# An antibody Fv against a haloarchaeal CARDB domain-containing protein

The starting design is an antibody Fv with no well-defined seat on its target, a CARDB domain-containing protein from unclassified Halobacteriales. All structures and binding effects here come from computational prediction, not laboratory measurement.

Target: MVREDEDSGAETVKVEGEAENVSGGELDYAEVEVKFYEGDTLAESFLDNINGWSAGETWAFEVQYSGIGEDAAAITDYEIRAGTSL

Starting design: VH: QVQLQQSGAEVKKPGESLKISCEASGYNLTNLWIGWVRQMPGKGLEWMGIIFLKNSFTRYSPPFQGQVTITADRSITTAYLEWSSLKASDTAMYYCARHHHTWDDTYLDPWGQGTLVTVSS VL: DIQMTQSPDSLAVSLGERATINCESSQTIYDDYDDKNYLAWYQQKPGQPPKLLISWASRRASGVPDRFSGSGSGTSFTLTISSLQAEDVAVYYCQQLLDLLGTFGQGTRLEIK

Computed backbone of the complex, before any changes:
Amino acid sequence: MVREDEDSGAETVKVEGEAENVSGGELDYAEVEVKFYEGDTLAESFLDNINGWSAGETWAFEVQYSGIGEDAAAITDYEIRAGTSL
Amino acid sequence: QVQLQQSGAEVKKPGESLKISCEASGYNLTNLWIGWVRQMPGKGLEWMGIIFLKNSFTRYSPPFQGQVTITADRSITTAYLEWSSLKASDTAMYYCARHHHTWDDTYLDPWGQGTLVTVSS
Amino acid sequence: DIQMTQSPDSLAVSLGERATINCESSQTIYDDYDDKNYLAWYQQKPGQPPKLLISWASRRASGVPDRFSGSGSGTSFTLTISSLQAEDVAVYYCQQLLDLLGTFGQGTRLEIK
Repeated sequence: MVREDEDSGAETVKVEGEAENVSGGELDYAEVEVKFYEGDTLAESFLDNINGWSAGETWAFEVQYSGIGEDAAAITDYEIRAGTSL
Repeated sequence: QVQLQQSGAEVKKPGESLKISCEASGYNLTNLWIGWVRQMPGKGLEWMGIIFLKNSFTRYSPPFQGQVTITADRSITTAYLEWSSLKASDTAMYYCARHHHTWDDTYLDPWGQGTLVTVSS
Repeated sequence: DIQMTQSPDSLAVSLGERATINCESSQTIYDDYDDKNYLAWYQQKPGQPPKLLISWASRRASGVPDRFSGSGSGTSFTLTISSLQAEDVAVYYCQQLLDLLGTFGQGTRLEIK
């Protein structure tokens, strides 16, 4: 979990990572969903996706929480799930 | 909190082009899914396709693949539905809707107010 | 493609009586990984956009009266209005959301008998 402009009205928070396609073939669609939490309370979830993901390729994903400032500062934790549509 | 505002009604002739819009507002919406739904006069709802505003990823329902183009301008959080050559059979109400797609729930809410497109010669 | 078929096409029910609308998918829309059925129900009144009633087959959306309930699993789903009110006159649609193709049923028109 990455924060920018901390302790300001422009503060943002996101989750970044990398995923490798080890399925042995092209994946038509894939997604990563992140749940953002304020303590134990779910604030909201968002996703990043990719289409036409080649075998063996690495995807750098980024999922940003849409709240800023105090709303972003309130986020304390996250959960992540990957999926291939269908 | 998210609101969808569609462009106004259109009266067109066959063969003309058209681009209608769906503007989202509320807060930073780069992770927003917008779907387009057609409703022909007196008929039901038909899913046309969907766009993810962050990267313009699109998926079309098969009947609409190659018939319309869905695009977005993420800098103004707006999705578009475009025809290069309208047909009389394109006469319909067109809705946009936010596709809420998460672990915990999946649905369309909110909906835009609709854009009536009338194509007649 | 997942096809969604509603029955009946139209229904007339007396005020205060139960209305039942069925929706069937051509293949399962149940996902083993999250134990959920990817089905939503919408209400559409004349001249208005559709309104969300139910998500995940049985979860009432915020502000939807208790008389609306959803049930079913796999390929067969039901929307029930336990005590029909005058304001419930509308067309009702089911929608599968298991994939990004979001298929709708053809709609069921509900009227007061």

HC and LC mark the antibody's heavy and light chains, each numbered sequentially. Every variant is compared with its parent, the best design so far.

## HC F57W/R59K

Both mutations lie in CDR-H2, where neither original residue has a reliable partner. The variant is predicted to match the parent, which is retained. A larger ring and a different cation leave the placement unresolved.

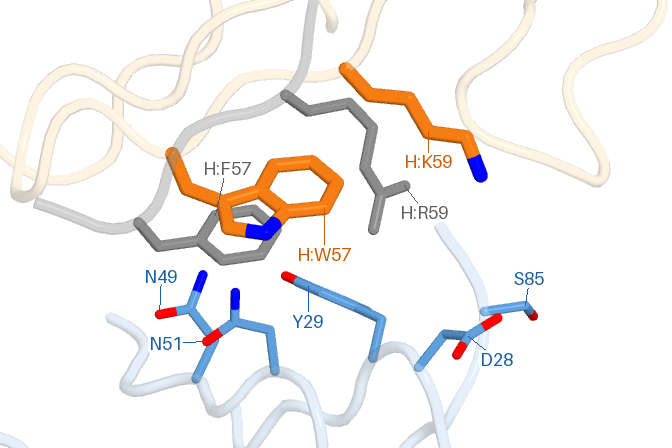
HC F57W/R59K near target D28, Y29 and N51, with old side chains gray, new ones orange and target residues blue. Throughout, dashed lines are the polar contacts of just the one model drawn; only those that persist from model to model count as bonds in the text.

## HC R98M/T102L

These CDR-H3 residues also lack assignable contacts. Swapping in methionine and leucine is expected to leave binding about the same, and the parent stays. The added hydrophobicity brings no definite orientation.

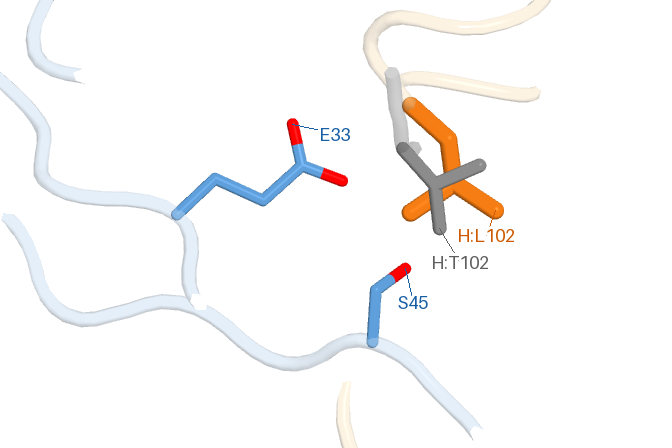
HC T102L near target E33 and S45.

## HC T30D/LC D32F

CDR-H1 gains a carboxylate and CDR-L1 trades one for a ring, at positions without established partners. Predicted binding improves, and the variant becomes the parent.

The Fv now settles into place, with HC D30 against target F46 and S66. LC F32 makes no persistent contact, but either mutation could be responsible.

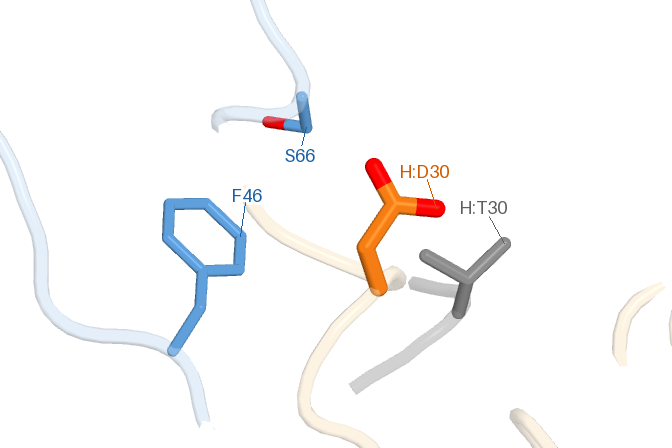
HC T30D beside target F46 and S66, with the old binder superimposed on the new pose.

## HC R59Y/T102V

HC R59 forms a salt bridge with target D28, while HC T102 grazes target E33 and S45. The computed result is a loss, and the pair is dropped. The Fv's placement becomes uncertain, plausibly because neutral tyrosine cannot replace the charge pairing.

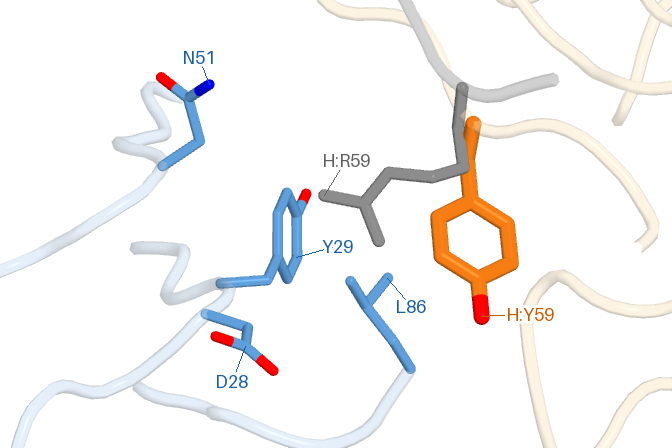
HC R59Y near target D28, Y29 and N51.

## HC W33E/LC D99M

HC W33 in CDR-H1 rests on target Y29 and L47, and LC D99 in CDR-L3 brushes target L86. Together the mutations impair modelled binding, so the parent stands. No clear pose survives. A carboxylate is probably a poor substitute for an indole against this hydrophobic patch.

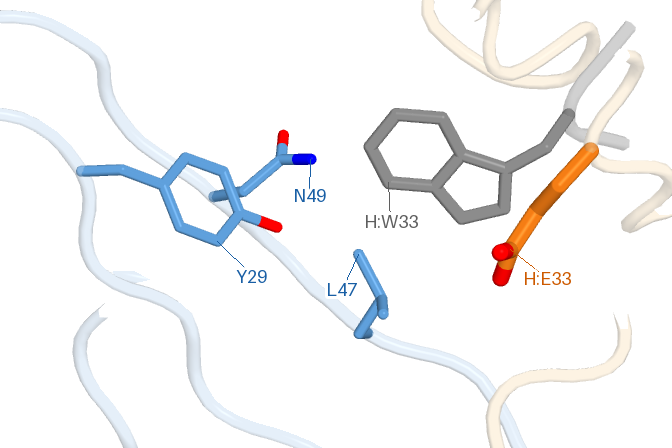
HC W33E near target Y29, L47 and N49.

## HC W103Q/LC L100M

HC W103 in CDR-H3 lies across target E33, K35, E79, I80 and R81, with a backbone hydrogen bond to E33. LC L100 in CDR-L3 meets target Y29 and L86.

Introducing the pair lowers predicted affinity, and it is discarded. The complex becomes ill-defined, perhaps because glutamine cannot cover the aliphatic parts of these strand residues as tryptophan does.

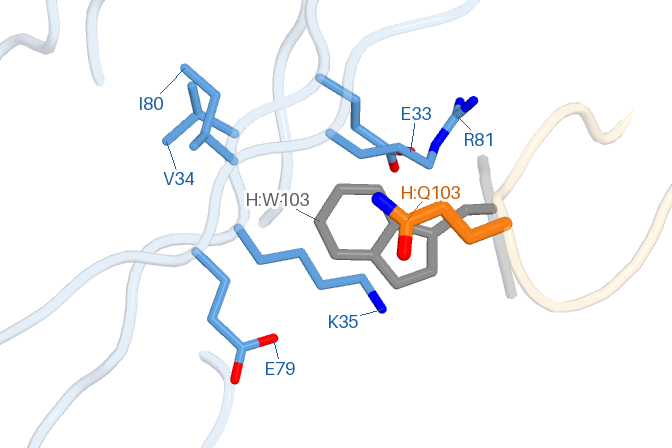
HC W103Q among target E33, K35, E79, I80 and R81.

## LC K36N/L39F

Neither CDR-L1 residue consistently touches the target. With these mutations, the variant is predicted to outperform the parent and replaces it.

The new residues also make no steady contact, but the interface adjusts elsewhere. HC N28 trades packing against target E44 for a hydrogen bond to S66. HC N31 gains a hydrogen bond to target E44 and loses one to the L47 backbone, while LC Y33 adds a backbone hydrogen bond to target R81. An indirect effect on loop shape is possible.

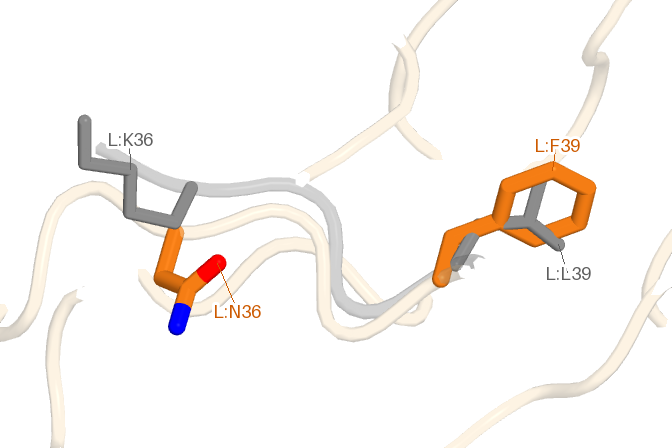
LC K36N/L39F, with the old binder superimposed on the new pose and no target residue near enough to draw.

## HC F52H/D104Y/LC D34E

HC F52 in CDR-H2 presses against target L47. HC D104 in CDR-H3 and LC D34 in CDR-L1 form salt bridges with target K35 and R81, respectively.

These swaps are expected to give a far weaker binder and are not kept. No dependable pose remains. A more polar ring beside target L47 and the lost charge opposite K35 are both plausible causes.

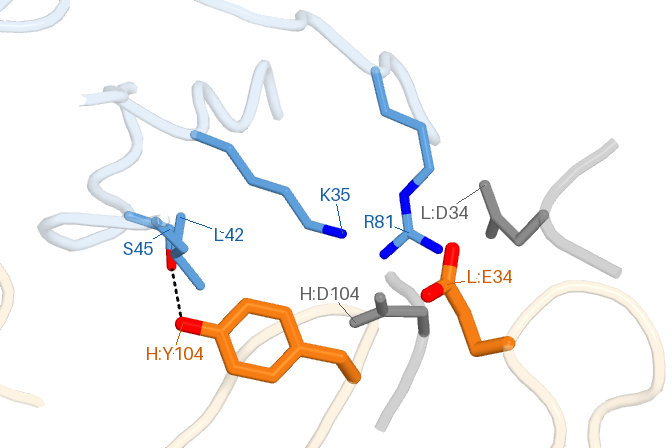
HC D104Y/LC D34E with target K35, L42, S45 and R81.

## HC D104Y/LC Y33R

HC D104 pairs with target K35, and LC Y33 in CDR-L1 makes a backbone hydrogen bond to target R81. Predicted binding is severely impaired, and the parent stays.

HC Y104 lies against target K35, L42 and S45 and hydrogen-bonds to S45, but the salt bridge is gone. LC R33 brings positive charge close to target R81. HC N28 and N31 also lose hydrogen bonds. Poorer electrostatics probably outweigh the added packing.

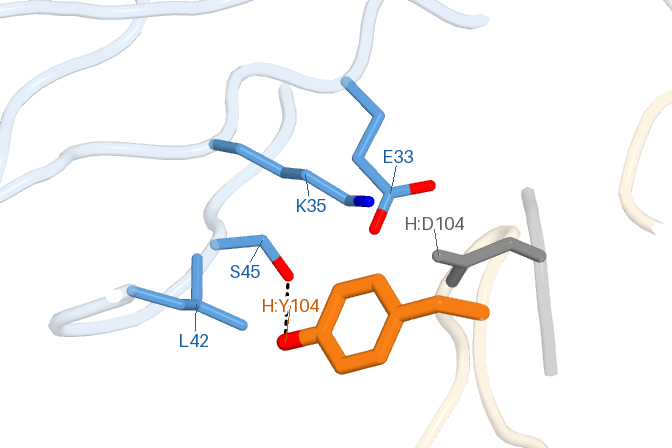
HC D104Y near target K35, L42 and S45.

## HC N31Y/F52P

HC N31 in CDR-H1 hydrogen-bonds to target E44 and the S45 backbone while touching F46. HC F52 covers target L47. The prediction is a large loss, and both mutations are dropped.

The Fv has no settled position. Tyrosine may be too bulky for asparagine's polar niche, while proline removes an aromatic surface and may distort CDR-H2.

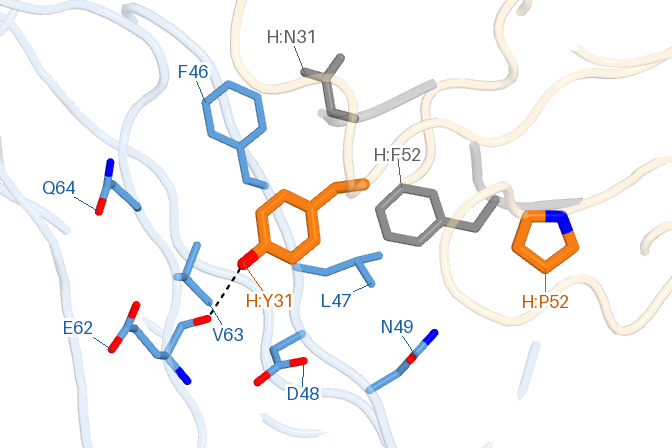
HC N31Y/F52P near target F46, L47, D48 and N49.

## HC F52M/LC D34K

In the parent, HC F52 contacts target L47 and LC D34 pairs with target R81. The mutations greatly impair computed binding and are set aside.

HC M52 still reaches target L47, and LC K34 finds a salt bridge with target E31. However, HC N28, N31 and W33 lose contacts with target F46, E44 and L47, respectively. The new ion pair apparently cannot compensate for a loosened CDR-H1.

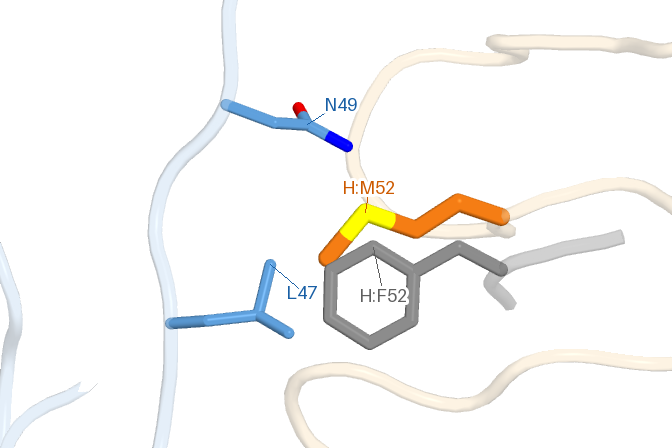
HC F52M beside target L47 and N49.

## HC N28T/H100Y/LC Y30K

HC N28 in CDR-H1 touches target F46 and hydrogen-bonds to S66. HC H100 in CDR-H3 and LC Y30 in CDR-L1 have no regular partners. Introducing all three mutations raises predicted affinity, giving a new parent.

HC T28 rests against target S66, while the other two still lack stable contacts. LC Y33 exchanges its backbone hydrogen bond to target R81 for packing there and a hydrogen bond to the A82 backbone. LC D34 loses its salt bridge. These mixed changes do not clearly explain the gain.

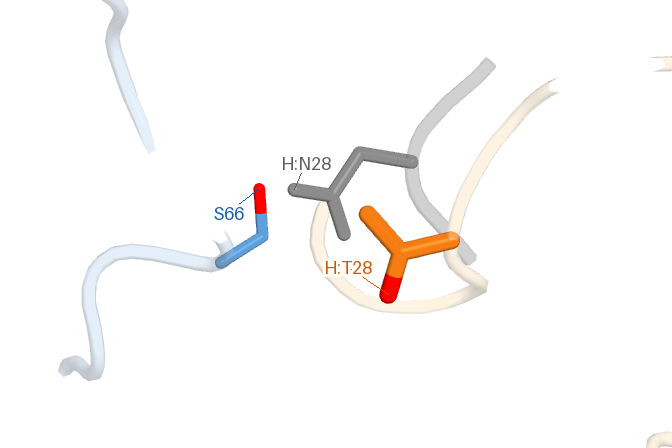
HC N28T beside target S66, with the old binder superimposed on the new pose.

## HC N31Q/LC Y33T

HC N31 engages target E44, S45 and F46, and LC Y33 engages target R81 and A82. The parent is predicted to remain by far the better binder and is kept.

The pose shifts. HC Q31 still touches target F46 but lacks asparagine's hydrogen bonds, and LC T33 disengages. A new salt bridge from HC K54 to target D48 does not offset the losses. Glutamine may be too long for its site, and threonine too short for the other.

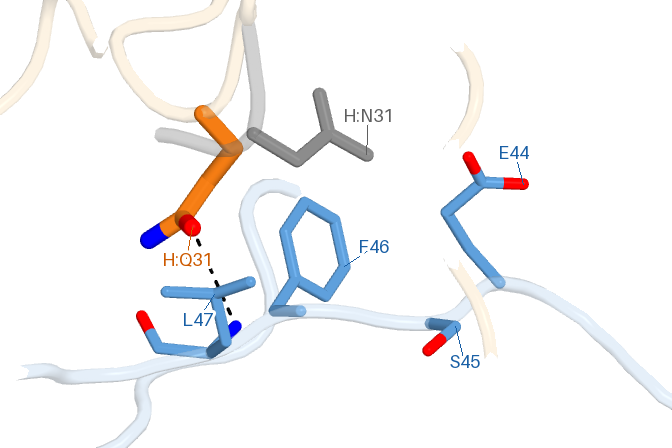
HC N31Q near target E44, S45 and F46.

## HC F57N/R59P/W103F

HC F57 leans on target Y29 and N51, HC R59 bonds to target D28 and N51, and HC W103 spans the patch around target E33 and I80. Swapping all three is expected to weaken binding greatly, so the parent stands.

The docking becomes unreliable. Reduced aromatic surface, a lost salt bridge and proline's backbone constraint could each contribute.

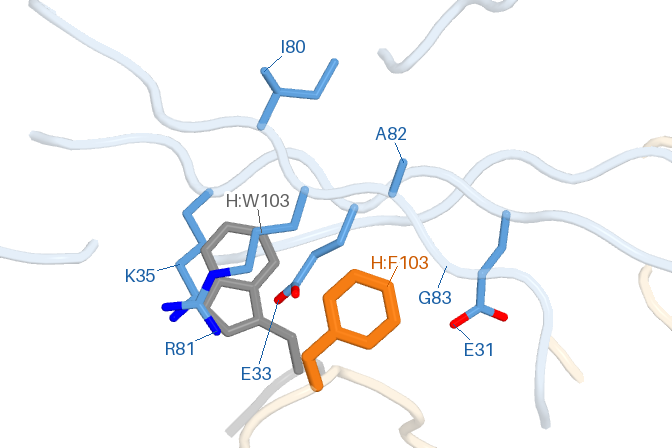
HC W103F among target E33, K35, I80 and R81.

## LC L98A/D99N

Both CDR-L3 residues skim target S85, and LC D99 also brushes target L86. The computed result is a gain, and both mutations are carried forward.

Neither new residue holds a contact. Instead, LC F32 settles against target Y29, E31 and G83, while LC Y33 loses its hydrogen bond to target A82. Less bulk and charge in CDR-L3 may let CDR-L1 approach more closely.

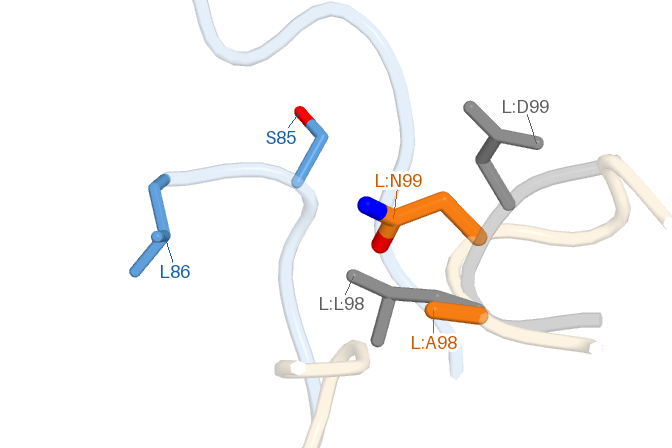
LC L98A/D99N near target S85 and L86.

## The final design: HC N28T/T30D/H100Y and LC Y30K/D32F/K36N/L39F/L98A/D99N

This last variant is the best overall, with a confidently modelled interface and far better predicted binding than the start.

Final design: VH: QVQLQQSGAEVKKPGESLKISCEASGYTLDNLWIGWVRQMPGKGLEWMGIIFLKNSFTRYSPPFQGQVTITADRSITTAYLEWSSLKASDTAMYYCARHYHTWDDTYLDPWGQGTLVTVSS VL: DIQMTQSPDSLAVSLGERATINCESSQTIKDFYDDNNYFAWYQQKPGQPPKLLISWASRRASGVPDRFSGSGSGTSFTLTISSLQAEDVAVYYCQQLANLLGTFGQGTRLEIK

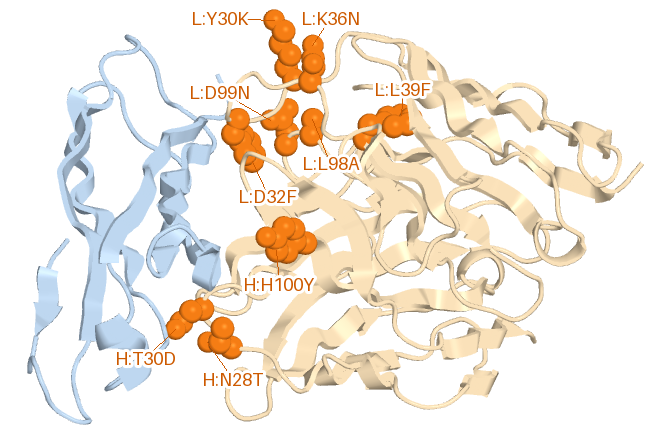
The final complex, with the target pale blue, the binder pale orange and side chains that differ from the start as orange spheres.

## What this target wants

The predictions favor aromatic coverage of the target's strands: HC W103 around target E33 and I80, HC W33 and F52 on target L47, HC F57 and LC F32 on target Y29, and LC Y33 along target E31 and R81. They also favor complementary charges, with HC R59 opposite target D28 and HC D104 opposite target K35, and a short amide at HC N31 for target E44 and the S45 backbone.

They disfavor shrinking these aromatics or making them polar, removing those heavy-chain charges, enlarging HC N31, and placing a cation beside target R81. Predicted gains come with changes at peripheral or noncontacting positions, while the core is preserved. Because no mutation is tested alone, each residue's role remains an inference.